Researcher: The target is ribosome-binding factor A from Methanomethylovorans: MSTLSPLYDEKLQQIKAILLETFAGEDVRIIRIDLDKRGYSHNSTEIAIGILSRSQGDRKKLIDSMEKIGKINFPYTMDLIDLSRVSESLRAQLLEDGEVWKDWK

The starting binder is this nanobody: EVQLLESGGGEVQPGGSLRLSCAASGFTFSDFAMSWYRQAPGKQREWVSVIFSDGETFYAESVKGRFTISRDNAKNTLYLQMSSLRAEDTAVYYCAKHFDPDSVGPVYWGQGTLVTVKP

Modelled complex:
């Protein structure tokens, strides 16, 4: 379903809140990835979020986030991507037109 | 086409061991993080363990010390060695392929293999 719905928006805001709390005080960017990038529109992923650190990303925090998010009861498939570990060209592609949820500082 | 075929489930007594396998095809197996999830009757599917393409592993607290995830890239196969099994480990276990080499969210699932730990 490509149309916005109140349920989709509600669950997306819950995911955003978890990520903002988990990475509070961290110098990272959190970006909602445009689903038209890297063929997300060609698979079952309905929500894609990227975390970008200034150095290597913290895999433990990413996993902790996914565990908390996994407790949300929602009917959407989701991917959480460590943008610090993908190639420069893929990173640039995934950041293009992305919605910034948290920026550097 | 991504295909993930789990096997190795069965019935086991408490304290017993099982090894689950997941045969993968349709993608370059060695490039991707792979996970195990499980779903007990009446419960949400929960994450169990992940192994990243560089070999780093992480475990849910409930299985840490009892389960070992591993991969054999030459055989395109993911494994979960389960030991010291408890009744609460009873679930359908799913192999999952992550979308990106460093993604921690599942994108593709297998059909699952049932593990039953008798009370």
């Amino acid at each position: 379903m490509s149309t916005l719905s109140p349920l989709y928006d509600e669950k997306l805001q819950q995911i955003k809140a978890i990520l903002l709390e988990t990475f509070a005080g961290e110098d990272v960017r959190i970006i909602r990835i445009d689903l038209d990038k890297r063929g997300y529109s060609h698979n079952s992923t309905e929500i894609a979020i990227g975390i970008l650190s200034r150095s290597q990303g913290d895999r433990k925090k990413l996993i902790d986030s996914m565990e908390k998010i996994g407790k949300i009861n929602f009917p959407y498939t989701m991917d959480l991507i460590d943008l610090s570990r993908v190639s420069e060209s893929l990173r640039a592609q995934l950041l293009e037109d992305g919605e910034v949820w948290k920026d550097w500082k | 086409e991504v295909q993930l075929l789990e096997s190795g489930g069965g019935e086991v007594q408490p304290g017993g061991s099982l090894r689950l396998s997941c045969a993968a095809s349709g993608f370059t197996f060695s490039d991707f993080a792979m996970s195990w999830y499980r779903q007990a009757p009446g419960k949400q599917r929960e994450w169990v363990s992940v192994i990243f393409s560089d070999g780093e592993t992480f475990y849910a607290e409930s299985v840490k010390g009892r389960f070992t995830i591993s991969r054999d890239n030459a055989k395109n196969t993911l494994y979960l060695q389960m030991s010291s099994l408890r009744a609460e480990d009873t679930a359908v276990y799913y192999c999952a392929k992550h979308f990106d080499p460093d993604s921690v969210g599942p994108v593709y699932w297998g059909q699952g293999t049932l593990v039953t730990v008798k009370p």

How does it sit on the target?

Modeller: The structures and outcomes here are computed predictions, so experiments might show something different. Numbering is sequential along each chain, not by an antibody scheme.

The binder's framework Trp47 and CDR2 residues Phe52 and Phe58 lie against a target helix around Ile63, while its Asp54 and Glu56 form salt bridges with target Arg59. CDR3 makes backbone hydrogen bonds to a target strand at Leu80 and Asp82, and also reaches target Arg38 and Tyr40.

Researcher: Could F52L/D102E give the binder a tighter hold?

Modeller: No, the predicted hold is far looser. Binder Phe52 originally rests on target Arg59 and Ile63, and Asp102 in CDR3 pairs with that same arginine. The variant has no reliable placement, and this pair alone cannot tell us which substitution is responsible.

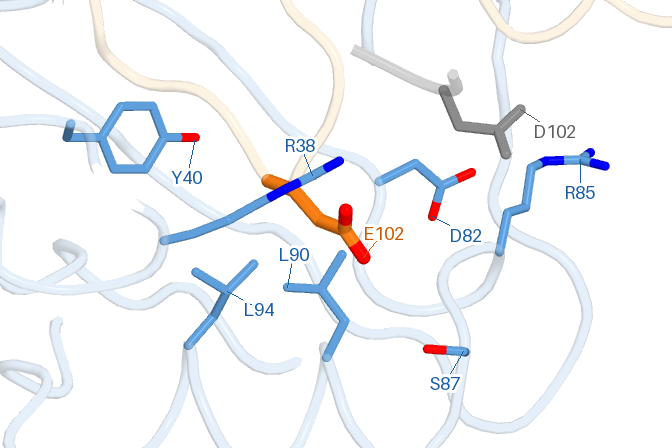
D102E laid onto the earlier pose, with the old side chain gray, the new one orange, and target residues including Asp82 and Arg85 blue. The close-ups each come from a single predicted structure, whose polar contacts are dashed; only those that persist from model to model count as bonds in the text.

Researcher: Tell me whether F52L alone affects binding.

Modeller: It seems to: predicted binding weakens greatly, again without a dependable pose. Leucine is still hydrophobic, so target Arg59 and Ile63 may need the broad, flat face of a ring.

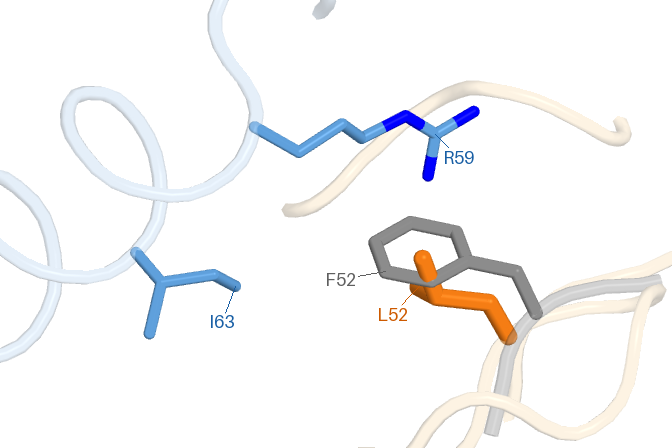
F52L beside target Arg59 and Ile63.

Researcher: Should D102A be considered a downgrade from the best design so far?

Modeller: No, it is predicted to be a lateral move, so Asp102 stays. Alanine gives up the salt bridge to target Arg59 but keeps the backbone hydrogen bond to Asp82 and the contact with Arg85. The charge here appears dispensable.

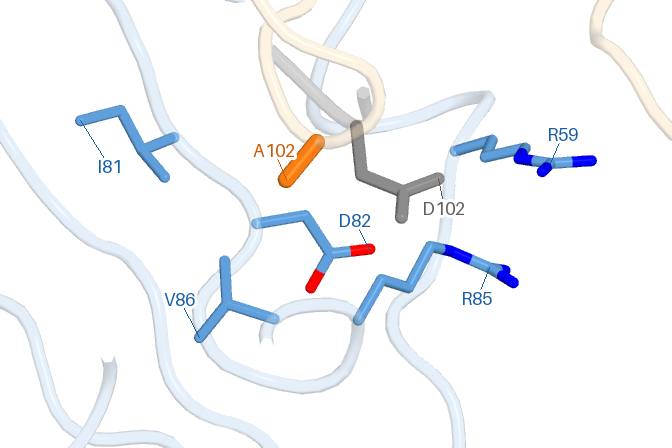
D102A with target Arg59, Asp82 and Arg85.

Researcher: Is F58E worth synthesizing if my goal is tighter binding?

Modeller: No, it is expected to bind far worse. Binder Phe58 covers target Arg59, Lys60 and Ile63, and the glutamate variant cannot be placed with confidence. An acid looks attractive beside two basic residues, but covering their aliphatic stems and the isoleucine probably matters more.

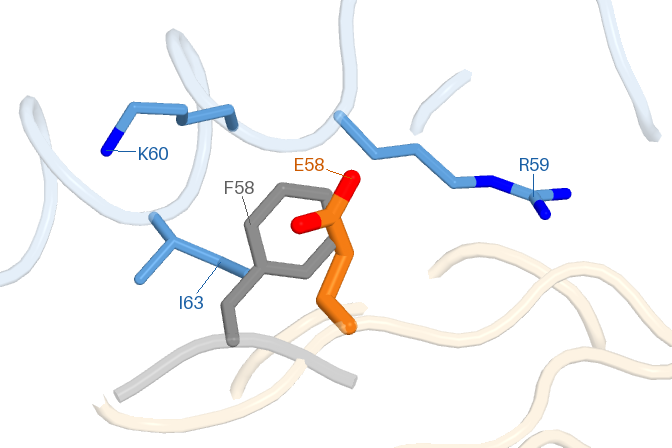
F58E beside target Arg59, Lys60 and Ile63.

Researcher: Does D100L/P106H strengthen binding?

Modeller: Yes, modelled binding strengthens, and both CDR3 substitutions carry forward. Binder position 100 trades a salt bridge with target Arg38 for hydrophobic contact with Ile81. Where binder Pro106 only grazes target Met78, histidine lies against Ser44 and Thr77 and makes hydrogen bonds involving the backbone with Met78 and Asp79. Either substitution could account for the gain.

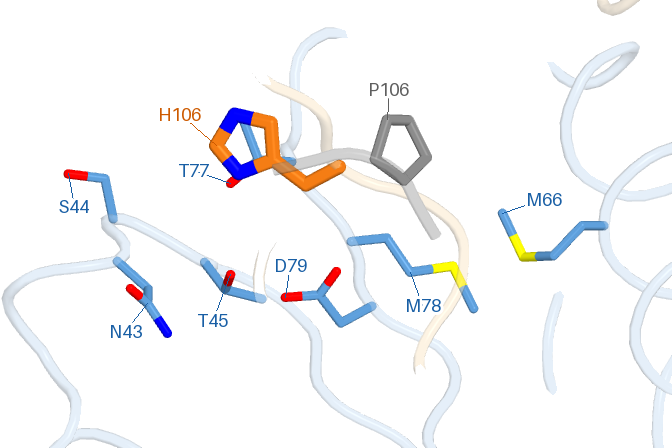
P106H among target Ser44, Thr77, Met78 and Asp79.

Researcher: If we make S103L/V104N, do we lose affinity?

Modeller: Yes, predicted affinity falls sharply. Binder Ser103 sits against target Ile81, while binder Val104 nestles against target Leu62 and Met66 and bonds to the Leu80 backbone. Their replacements hardly reach the strand, the binder shifts, and its backbone bond to target Asp82 breaks. A polar asparagine in a hydrophobic site is a plausible cause, though the bulkier leucine may contribute.

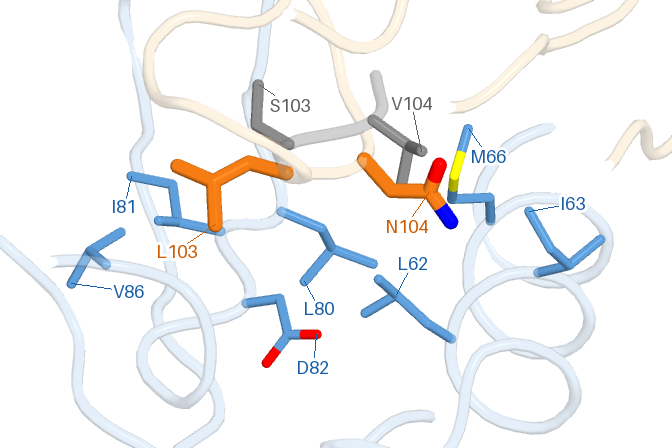
S103L/V104N with target Leu62, Met66, Leu80 and Ile81.

Researcher: Could going back with H106P tighten the hold?

Modeller: No, the computed hold is looser. Proline touches target Met78 and Asp79 but loses the hydrogen bonds to both, perhaps because it lacks a backbone NH and constrains the loop. Since binder Leu100 is unchanged, this shows that His106 contributes in its own right.

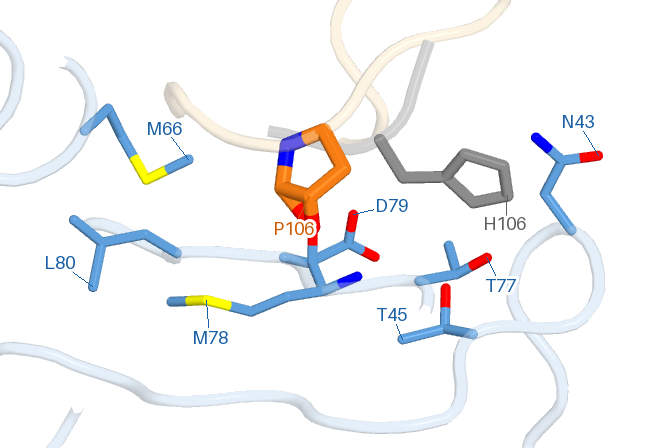
H106P near target Thr77, Met78 and Asp79.

Researcher: Tell me whether F52I changes how well the binder binds.

Modeller: It seems to: modelled binding is much weaker, and no trustworthy pose emerges. Like leucine, branched isoleucine apparently cannot replace the ring against target Arg59 and Ile63.

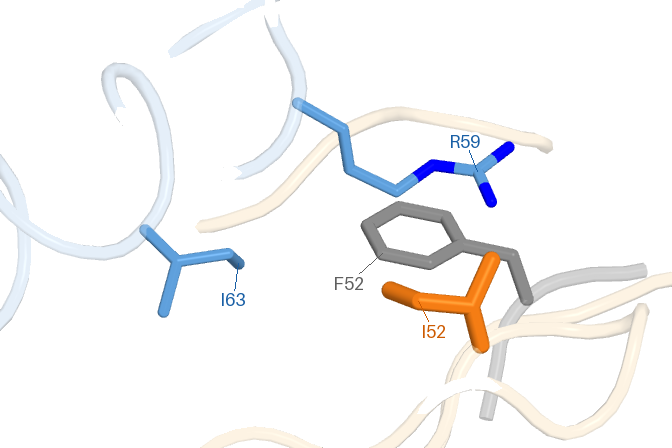
F52I beside target Arg59 and Ile63.

Researcher: Would E56R/G105K count as a downgrade from the best design so far?

Modeller: Yes, a large predicted downgrade. Binder Glu56 pairs with target Arg59, and Gly105 in CDR3 skims target Met66, Met78 and Asp79. The new arginine could repel Arg59, and lysine could bring charge into a largely hydrophobic spot. With two substitutions and no settled pose, both explanations remain guesses.

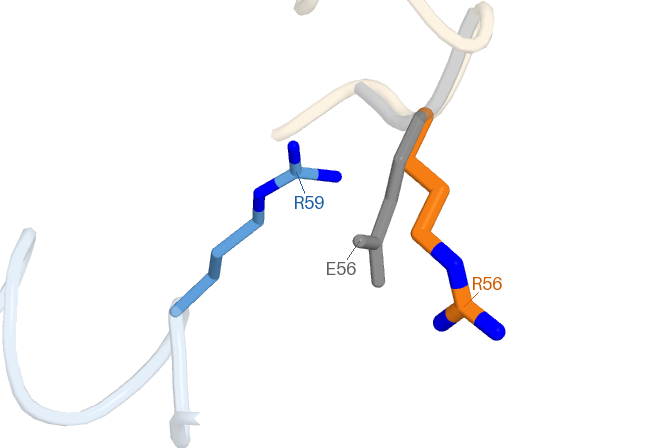
E56R laid onto the earlier pose beside target Arg59.

Researcher: Is V50W/F99L worth making for tighter binding?

Modeller: No, it is predicted to bind worse. At binder position 50 in CDR2, tryptophan contacts target Ile63 just as valine does. In CDR3, Phe99 leans on target Asn43, whereas leucine only brushes that area. Crowding by tryptophan or the thinner contact at 99 might explain the loss.

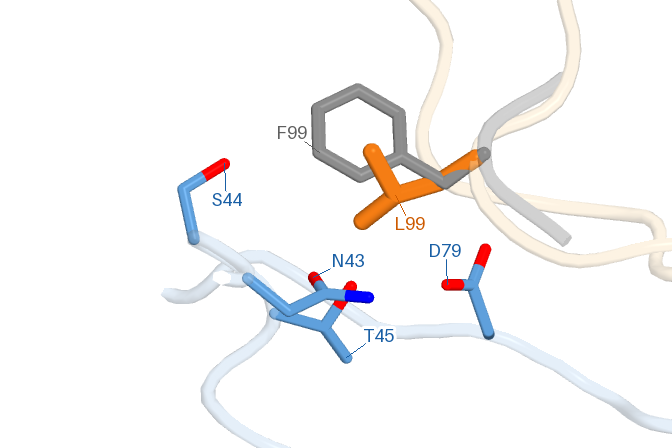
F99L with target Asn43, Ser44, Thr45 and Asp79.

Researcher: Does S103K make binding stronger?

Modeller: No, computed binding gets much weaker. Lysine keeps serine's contact with target Ile81 and adds a salt bridge to Asp79, but binder Leu100 comes off target Ile81. The long side chain may displace its neighbour, at a cost the salt bridge cannot repay.

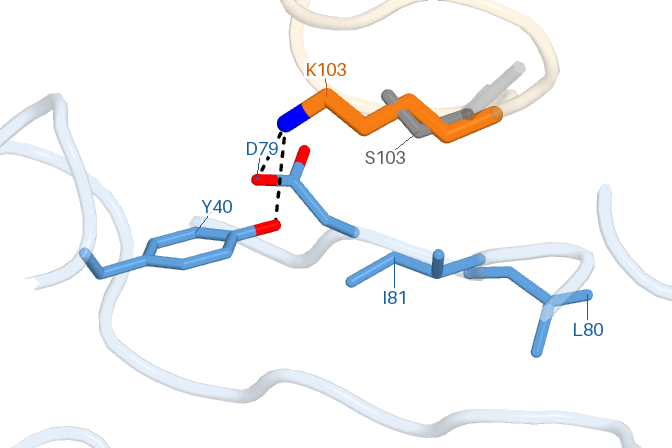
S103K beside target Asp79 and Ile81.

Researcher: Do we lose affinity with E56Y?

Modeller: Yes, expected affinity falls. Tyrosine lies against target Arg59 but cannot replace glutamate's salt bridge, and binder Asp102 loses its backbone bond to target Asp82. Charge pairing seems to matter more at 56 than at 102.

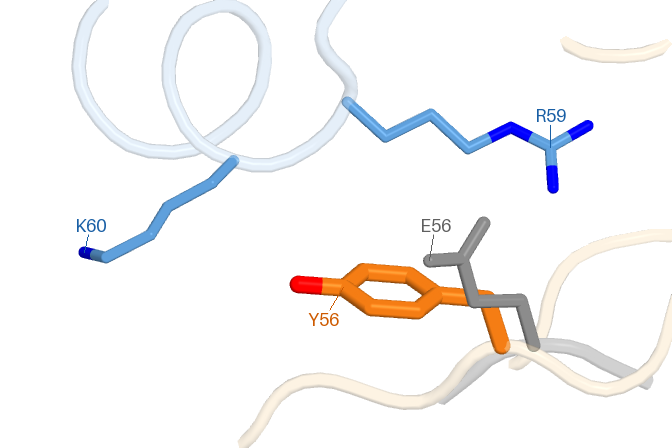
E56Y near target Arg59 and Lys60.

Researcher: Could V104P give a tighter hold?

Modeller: No, the predicted hold stays similar, so Val104 remains. Proline preserves the contacts with target Leu62 and Met66, adds one with Leu80, and keeps the backbone bond there, presumably through its carbonyl. The hydrogen bond to target Asp82 passes from binder Asp102 to Ser103. Either compact nonpolar side chain appears to suit this site.

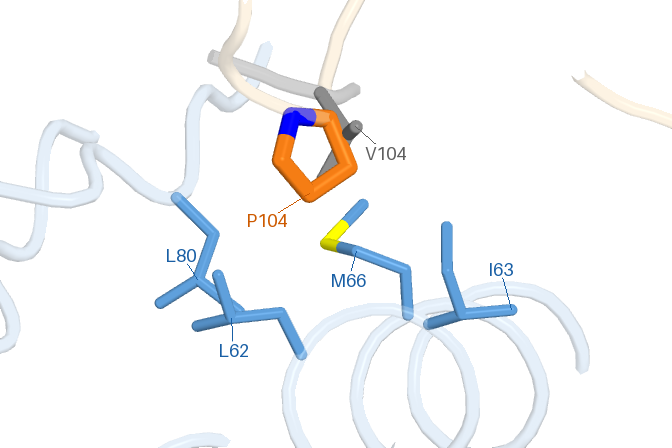
V104P among target Leu62, Met66 and Leu80.

Researcher: Tell me whether F99N affects binding.

Modeller: It seems to: predicted binding improves, and Asn99 carries forward. It keeps the contact with target Asn43 and adds hydrogen bonds to Thr45 and Asp79. Elsewhere, binder Trp47 reaches target Met66, and binder Val104 reaches target Leu80. An amide can both donate and accept hydrogen bonds, which likely suits this polar patch better than a hydrocarbon does.

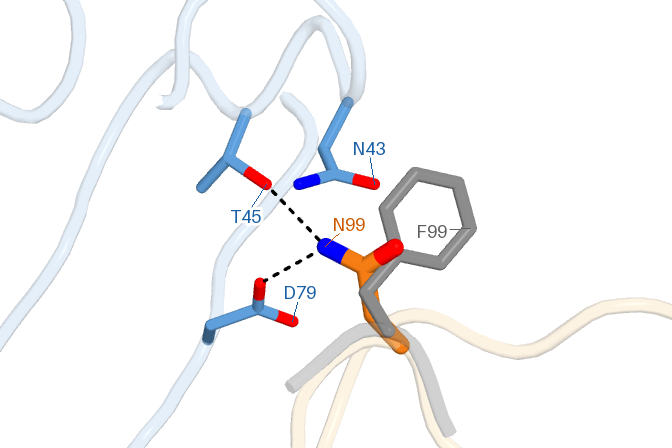
F99N with target Asn43, Thr45 and Asp79.

Researcher: Should we regard G105M as a downgrade from the best design so far?

Modeller: No, it is a predicted upgrade and is kept. Where glycine makes almost no contact, methionine reaches target Met66, Ile69, Met78, Asp79 and Leu80, with a backbone hydrogen bond to Asp79. Its flexible, nonpolar chain probably fills space between helix and strand. Binder Leu100 also gains contact with target Leu35, although binder Asn99 loses its bond to target Thr45.

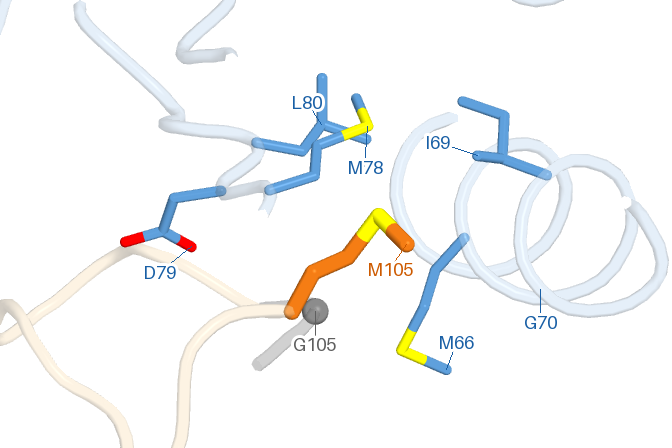
G105M among target Met66, Ile69, Met78 and Leu80.

Researcher: If I want tighter binding, is F52D worth synthesizing?

Modeller: No, it is expected to bind far worse, with no convincing placement. Aspartate could in principle pair with target Arg59, but it offers little to cover Ile63. As with leucine and isoleucine, the missing ring is the likely problem.

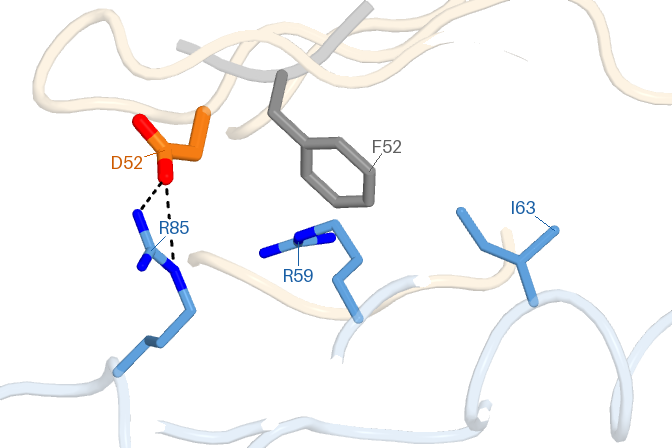
F52D near target Arg59, Ile63 and Arg85.

Researcher: Does F58Y strengthen binding?

Modeller: No, modelled binding stays about the same, so Phe58 is retained. Tyrosine covers target Arg59, Lys60 and Ile63 as before, though binder Tyr108 loses touch with target His42. The ring seems to do the work, with no evident benefit from the hydroxyl.

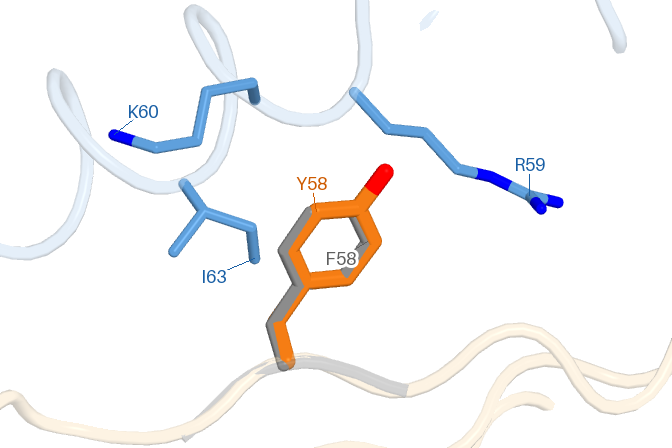
F58Y beside target Arg59, Lys60 and Ile63.

Researcher: Which design comes out best overall?

Modeller: The one carrying F99N/D100L/G105M/P106H, which has a confidently modelled interface and is predicted to bind far better than the start: EVQLLESGGGEVQPGGSLRLSCAASGFTFSDFAMSWYRQAPGKQREWVSVIFSDGETFYAESVKGRFTISRDNAKNTLYLQMSSLRAEDTAVYYCAKHNLPDSVMHVYWGQGTLVTVKP

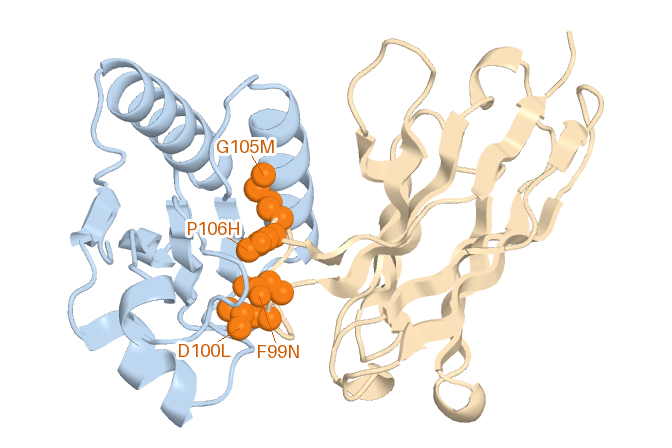
The whole final complex, with the target pale blue, the binder pale orange, and the side chains of F99N/D100L/G105M/P106H as orange spheres.

Researcher: What does this target want from a binder?

Modeller: On the target helix, the predictions favor aromatic rings over Arg59 and Ile63: phenylalanine at binder position 52, and phenylalanine or tyrosine at 58. They also favor an acid at 56 to pair with target Arg59. Binder Trp47 and Asp54 support this patch, though no variant tests them.

Along the target strand from Met78 to Asp82, they favor a CDR3 that keeps its backbone hydrogen bonds and matches each side chain to its surroundings. In the binder, that means polar asparagine at 99, small serine at 103, compact valine or proline at 104, methionine at 105 reaching between helix and strand, and histidine over proline at 106. Binder Leu100 covers target Leu35 and Ile81, but its separate contribution is uncertain, and position 102 does not appear to need its charge.

The predictions argue against removing either CDR2 ring, giving up the acid at 56, adding bulk at 103 and, less certainly, making 104 polar. They also discourage pursuing a new salt bridge at the expense of existing hydrophobic contact.